# Interface substitutions in a minibinder against a DUF3006 protein

The starting design is a 65-residue helical minibinder that sits against a helix and nearby strands of its target, a DUF3006 domain-containing protein from Psychrobacillus vulpis.

Target sequence: MRKERSLVKWSKYTIDQFDKEIAVLLKYPEETEKLLLPRSQFNDTFQEGDIVHICKQNETYEIRQLKEETQHQKEKIQNLIEELKKNGGARHL

Starting design: QSMVEIFLEAIKKNSGSMLRKAIMDYLIERAKEMSPEDKELLYNYMMKNGYSRKYRKRLFKKLKQ

Folding the sequences together gives this model.
């Protein structure tokens, strides 16, 4: 009989910060759960703020960038910032 | 209510690391244009909320210029 529990479960995280040898991730979207991974799990293409998909398999983690979702969230946030500028009464940035 | 207060309140009302980083980037970039009171408010917020050494160093560099 196969050993399968198989179930590969992907969860979304935001890369909160890279601090020395540690990457700090927050579970998306509530960000109430923290995951700490070695910085070495992330190559140079990963940036703080990126949304990633993470799957734990045994003692290892597989990480995928969600580039389009990251971009979508950046645009949403940019729109919010523009609204905040209007509410603050500031004409210039 | 000052611009800095409005932006910091937005962080409190909207959870999100990406939003917080974007607001911090914006505020730090404009720090030299802030009143002394707003500069202190931003600095105190960063200290209270445990911002990384990178962000604090950027703020100091921006204010020294």
């Amino acid at each position: 009989m196969r050993k399968e529990r198989s179930l590969v479960k992907w969860s979304k995280y935001t890369i909160d910060q890279f601090d020395k040898e540690i990457a700090v991730l927050l579970k998306y979207p509530e960000e109430t759960e923290k995951l700490l991974l070695p910085r070495s799990q992330f190559n140079d293409t990963f940036q703080e703020g990126d949304i990633v998909h993470i799957c734990k398999q045994n003692e290892t983690y597989e990480i995928r960038q969600l580039k389009e979702e990251t971009q979508h969230q950046k645009e949403k946030i940019q729109n919010l910032i523009e609204e905040l500028k209007k509410n603050g009464g500031a004409r210039h940035l | 209510q000052s611009m800095v207060e409005i932006f910091l309140e937005a962080i409190k009302k909207n959870s999100g690391s990406m939003l917080r980083k974007a607001i911090m980037d914006y505020l730090i970039e404009r720090a030299k244009e802030m009143s002394p009171e707003d500069k202190e408010l931003l600095y105190n917020y960063m200290m209270k909320n445990g911002y990384s050494r990178k962000y604090r160093k950027r703020l100091f560099k921006k204010l020294k210029q």

The binder's first helix places I6, F7 and A10 against target L84, K85 and G88. Its second helix lays M18 and L19 around target I77, with binder Y26 farther along at target K85. At a polar patch, binder S17, R20 and K21 converge on target D16, while binder K21 and K54 pair with target E48.

All structures and binding changes described here are computational predictions, not observations. Each variant is compared with the baseline, the best design up to that point.

## 1. G16S

The loop substitution G16S is predicted to improve binding. Glycine only grazes target E31, whereas serine brushes both E31 and I77. Elsewhere, binder K21 loses its salt bridge to target E48. These contacts hardly explain the gain, though replacing glycine may restrain the loop leading into the second helix. G16S enters the baseline.

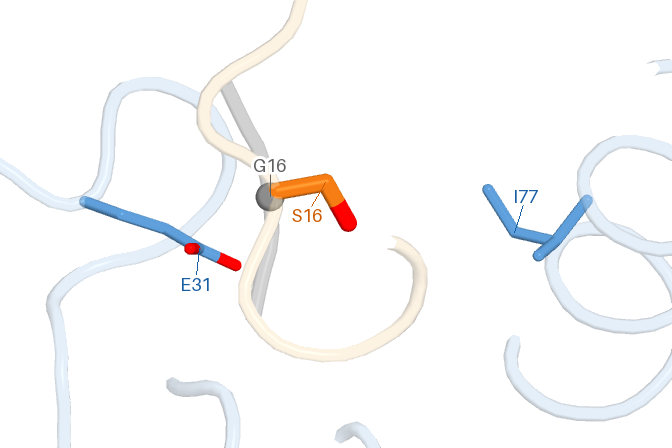
G16S with target E31 and I77, showing the old residue in gray, the new side chain in orange and target residues in blue. Dashes in these pictures mark polar contacts in a single prediction; the text counts only contacts that most of the models share.

## 2. I6H

With I6H in the first helix, the modelled interaction is about as strong as before. Isoleucine lies at the fringe of target L84, N87 and G88. Histidine settles against them and hydrogen-bonds to the L84 backbone, while binder A22 gains contact with target I81. The cost of partly burying a polar ring may offset the closer fit. The baseline keeps I6.

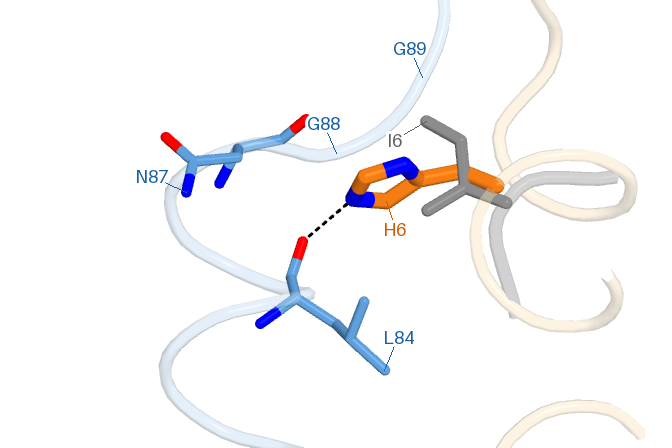
I6H beside target L84, N87, G88 and G89.

## 3. M18V

M18V, in the second helix, is expected to reduce affinity. Methionine stretches along target Q73, K74 and I77, while the shorter valine meets only I77 and G49. Binder R20 and K54 also lose their salt bridges, and binder K21 no longer rests on target E48. A long, flexible side chain seems to suit this stretch of target helix and may help position the polar contacts. M18 is retained.

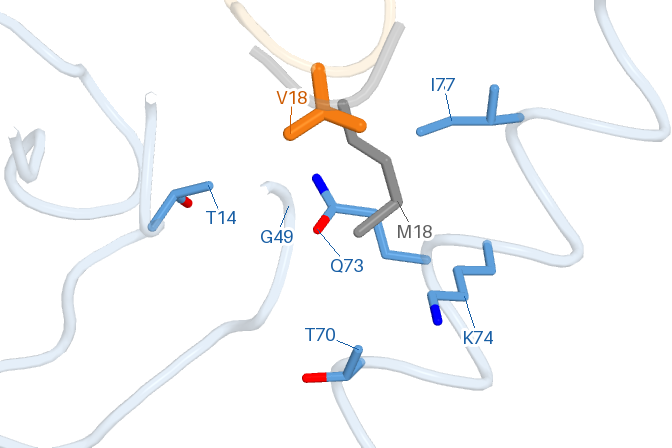
M18V among target residues including G49, Q73, K74 and I77.

## 4. K21F

The modelled interface deteriorates sharply with K21F. From the second helix, lysine forms a salt bridge with target D16, hydrogen-bonds to its backbone and lies against target E48. Phenylalanine touches target D16 and G49 but offers neither a charge nor a side-chain donor. Binder S17 also trades its hydrogen bond to target D16 for one to E31. The likely problem is a nonpolar ring covering an acidic site without satisfying it, and K21 stays.

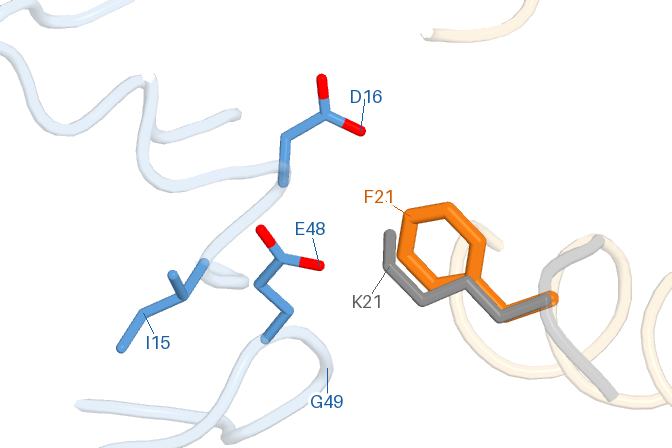
K21F with target I15, D16, E48 and G49.

## 5. A22L

A22L leaves predicted binding essentially unchanged. Alanine, in the second helix, only skims target I77 and I81. Leucine rests against target K74 and I77, and binder F7 and I23 both gain contact with target I81. The added packing brings no clear benefit, for reasons the contacts do not reveal. The substitution is not carried forward.

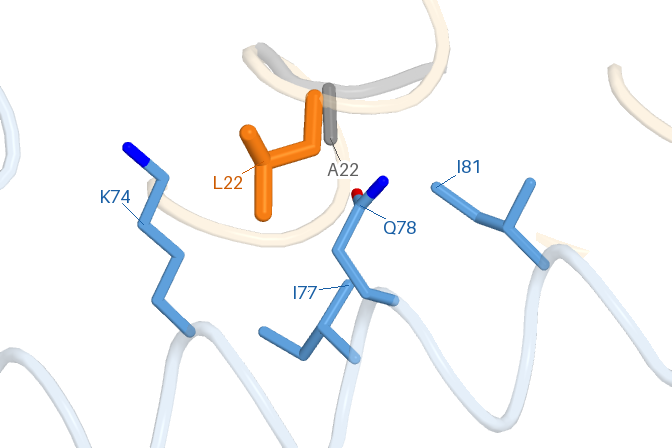
A22L facing target K74, I77, Q78 and I81.

## 6. L19V

The L19V variant is less likely to bind, by the model. Leucine in the second helix spans target I77 and L80, whereas valine reaches only I77. New contacts from binder I23 to target L84 and from binder Y26 to target I81 do not compensate. The shorter reach may matter in this baseline, but so may shape, since valine branches next to the backbone and is less comfortable in a helix. The baseline is unchanged.

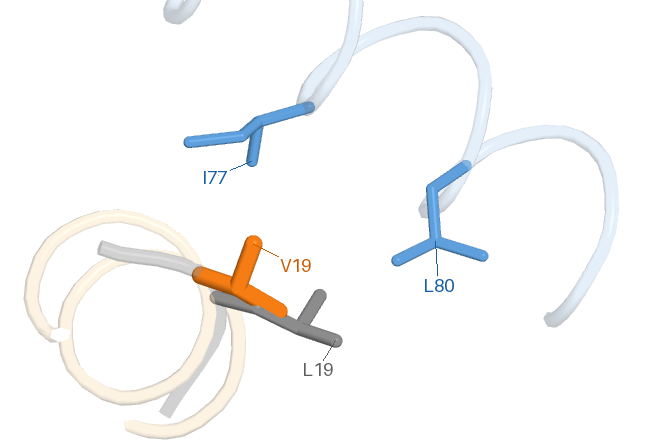
L19V next to target I77 and L80.

## 7. K21N

K21N is predicted to impair binding. Asparagine makes no lasting contact with the target, giving up lysine's bonds to D16 and its packing against E48. Binder S17 again shifts a hydrogen bond from target D16 to E31. Polarity alone appears insufficient at a position where lysine supplies both length and positive charge. K21 is kept.

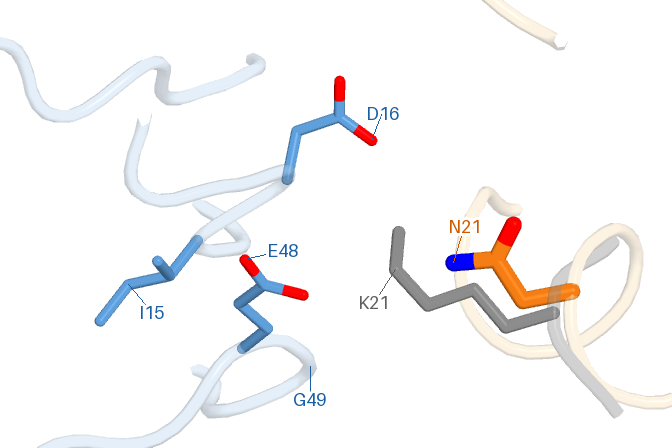
K21N near target I15, D16, E48 and G49.

## 8. A22M

The modelled interaction gets stronger with A22M. Where alanine made only glancing contacts, methionine lies along target K74, I77 and Q78. Binder F7 and I23 pick up target I81, while binder L19 loses target L80.

Leucine at position 22 produced the same I81 contacts without a predicted benefit. The advantage may therefore come from methionine's unbranched chain, which can follow the target helix as far as Q78. A22M joins G16S in the baseline.

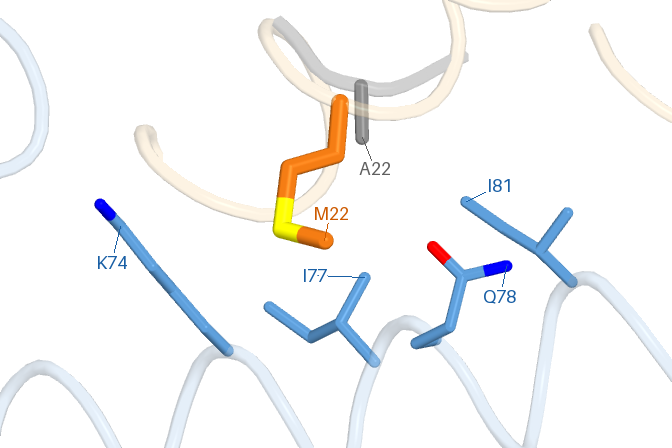
A22M alongside target K74, I77, Q78 and I81.

## 9. S17N

S17N, at the start of the second helix, is expected to reduce affinity greatly. Serine hydrogen-bonds to target D16 and, through the backbone, to target E31. Asparagine keeps the backbone bond but loses the one to D16 and leans on target L26 instead. The salt bridge from binder R20 to D16 also disappears, although binder I6 gains contact with target G88. A small hydroxyl probably fits this polar cluster in a way the larger amide cannot. S17 remains.

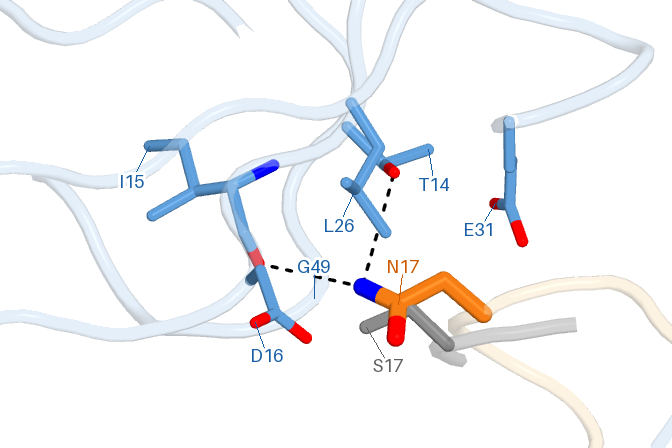
S17N with surrounding target residues, including D16, L26 and E31.

## 10. R20L

By the model, the R20L variant is about as likely to bind as the baseline. Arginine in the second helix forms a salt bridge with target D16, and leucine has no persistent target contact. That bridge appears dispensable, perhaps because binder S17 and K21 already engage the same aspartate. With no gain, R20 is left in place.

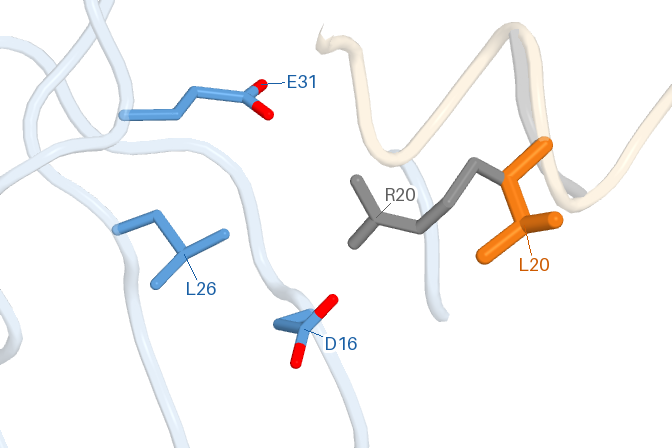
R20L near target D16, L26 and E31.

## 11. S16K

Predicted affinity holds roughly steady with S16K. In place of serine's light touches on target E31 and I77, lysine lies against target E30 and E31 and hydrogen-bonds to the backbone of target P29. The acidic neighbors should suit lysine, but ordering its long chain may cost as much as the contacts return. The result also fits the idea that replacing glycine is what counts here. The baseline keeps S16.

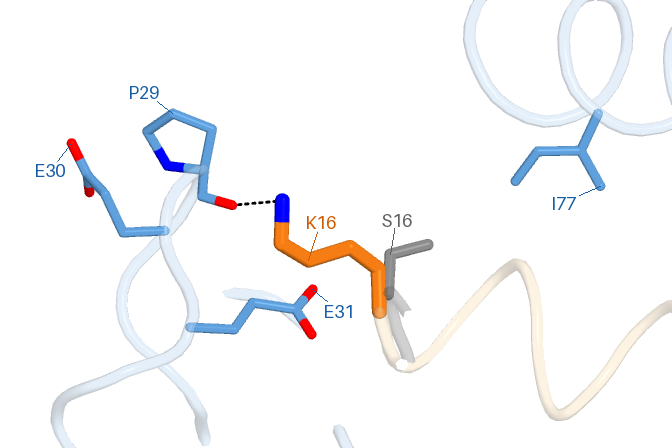
S16K with target P29, E30, E31 and I77.

## 12. A10E

A10E neither improves nor worsens the modelled interface appreciably. Alanine in the first helix contacts target L84. Glutamate extends to target L80 as well, and binder L19 regains its own contact with L80. Glutamate's methylene groups can rest on leucines, but bringing a charge near them may cancel the benefit. A10 is retained.

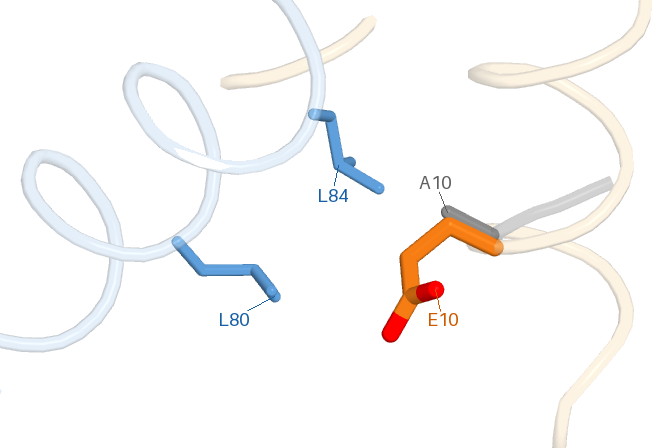
A10E beside target L80 and L84.

## 13. F7Y

With F7Y, the modelled interaction gets weaker. Phenylalanine in the first helix nestles among target I81, L84 and K85, whereas tyrosine holds only L84. The added hydroxyl plausibly displaces the ring from a largely nonpolar seat, through its bulk or its need for a hydrogen-bonding partner. F7 stays.

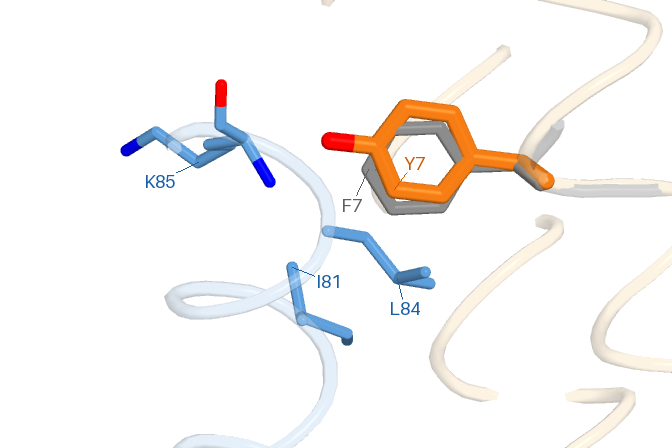
F7Y facing target I81, L84 and K85.

## 14. F7L

F7L is predicted to impair binding. Leucine keeps the contact with target L84 but gives up I81 and K85. Binder M3 now touches target K85, binder Y26 hydrogen-bonds to it, and binder L19 meets target L80, yet these do not make up the difference. Together with F7Y, this suggests that the site prefers a broad, flat and wholly nonpolar side chain. The baseline again keeps F7.

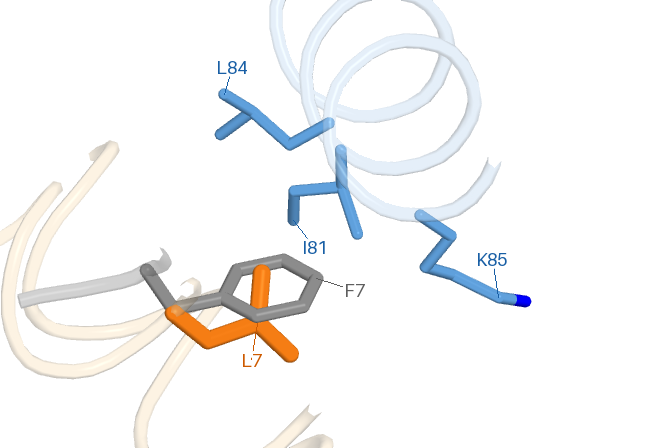
F7L with target I81, L84 and K85.

## 15. L19A

L19A is expected to enhance affinity. In this baseline, leucine contacts only target I77, and alanine preserves that contact. Binder N14, in the loop, comes to rest on target L80, while binder F7 loses target I81 and binder R20 loses its salt bridge to target D16.

Alanine favors a helix and may leave room for the loop to approach, advantages that branched valine would not share. L19V was made before A22M, however, so the two results are not strictly comparable. L19A is carried forward.

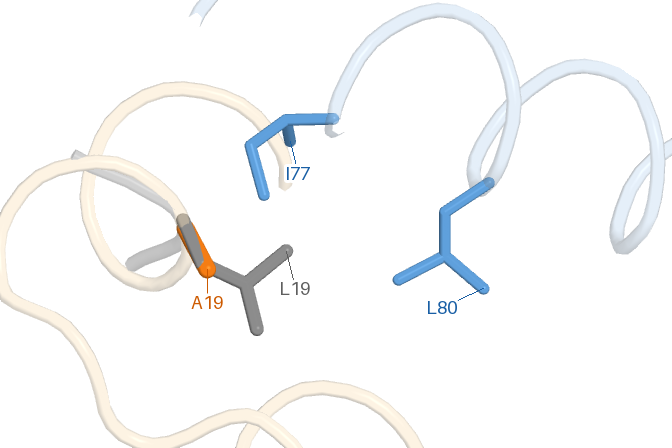
L19A next to target I77 and L80.

## 16. K21Y

The K21Y variant is far less likely to bind, by the model. Tyrosine touches and hydrogen-bonds to target D16, but lysine's salt bridge, its bond to the D16 backbone and its contact with target E48 are gone. Binder F7 regains target I81, while binder N14 leaves target L80. A neutral hydrogen bond apparently cannot replace the charge. Both aromatic replacements fare especially poorly, suggesting an extra penalty for bulk. K21 is retained.

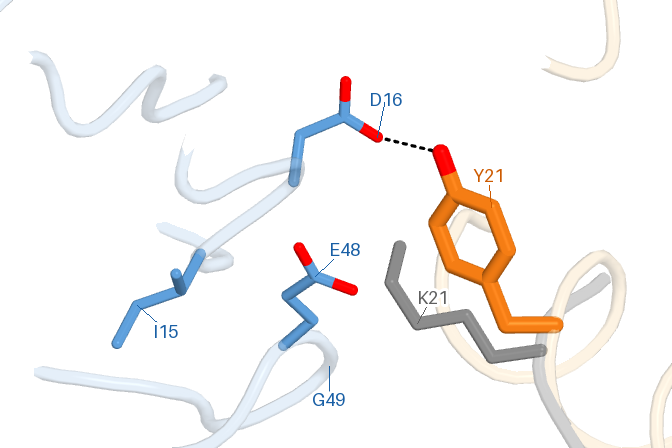
K21Y with target I15, D16, E48 and G49.

## The final design and what the target favors

The best design combines G16S, L19A and A22M. Its interface is modelled with confidence, and it is predicted to bind far better than the starting design.

Final design: QSMVEIFLEAIKKNSSSMARKMIMDYLIERAKEMSPEDKELLYNYMMKNGYSRKYRKRLFKKLKQ

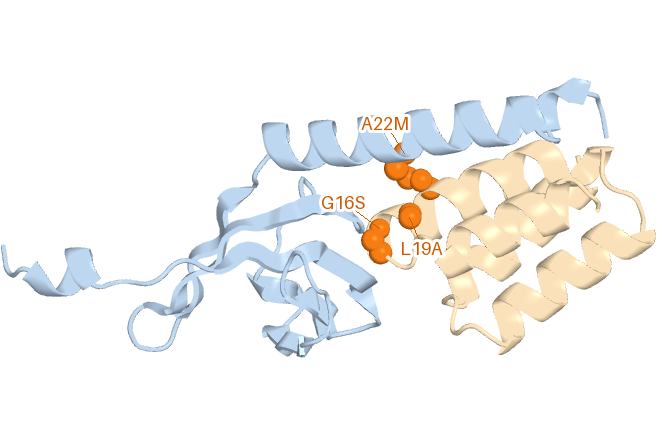
The whole final complex, with the target in pale blue, the binder in pale orange and side chains that differ from the start as orange spheres.

At the acidic patch, the predictions favor a small hydroxyl at binder position 17 and a long, positively charged lysine at 21, both directed at target D16. Binder K54 pairs with target E48 nearby, although no variant tests it directly.

Along the target helix, they favor nonpolar side chains of the right shape. Flexible methionines at binder positions 18 and 22 cover the face from target Q73 to Q78, with a small alanine at 19 beside them. Phenylalanine at binder position 7 meets target L84 and K85, and binder A10, N14, I23 and Y26 complete the packing. In the binder loop, serine at 16 is preferred to glycine, and lysine does about as well as serine.

The predictions argue against neutral and especially aromatic residues at binder position 21, asparagine at 17, valine at 18 or 19, and tyrosine or leucine at 7. The extra contacts made at binder positions 6 and 10 bring no clear predicted gain, and the salt bridge from 20 appears optional.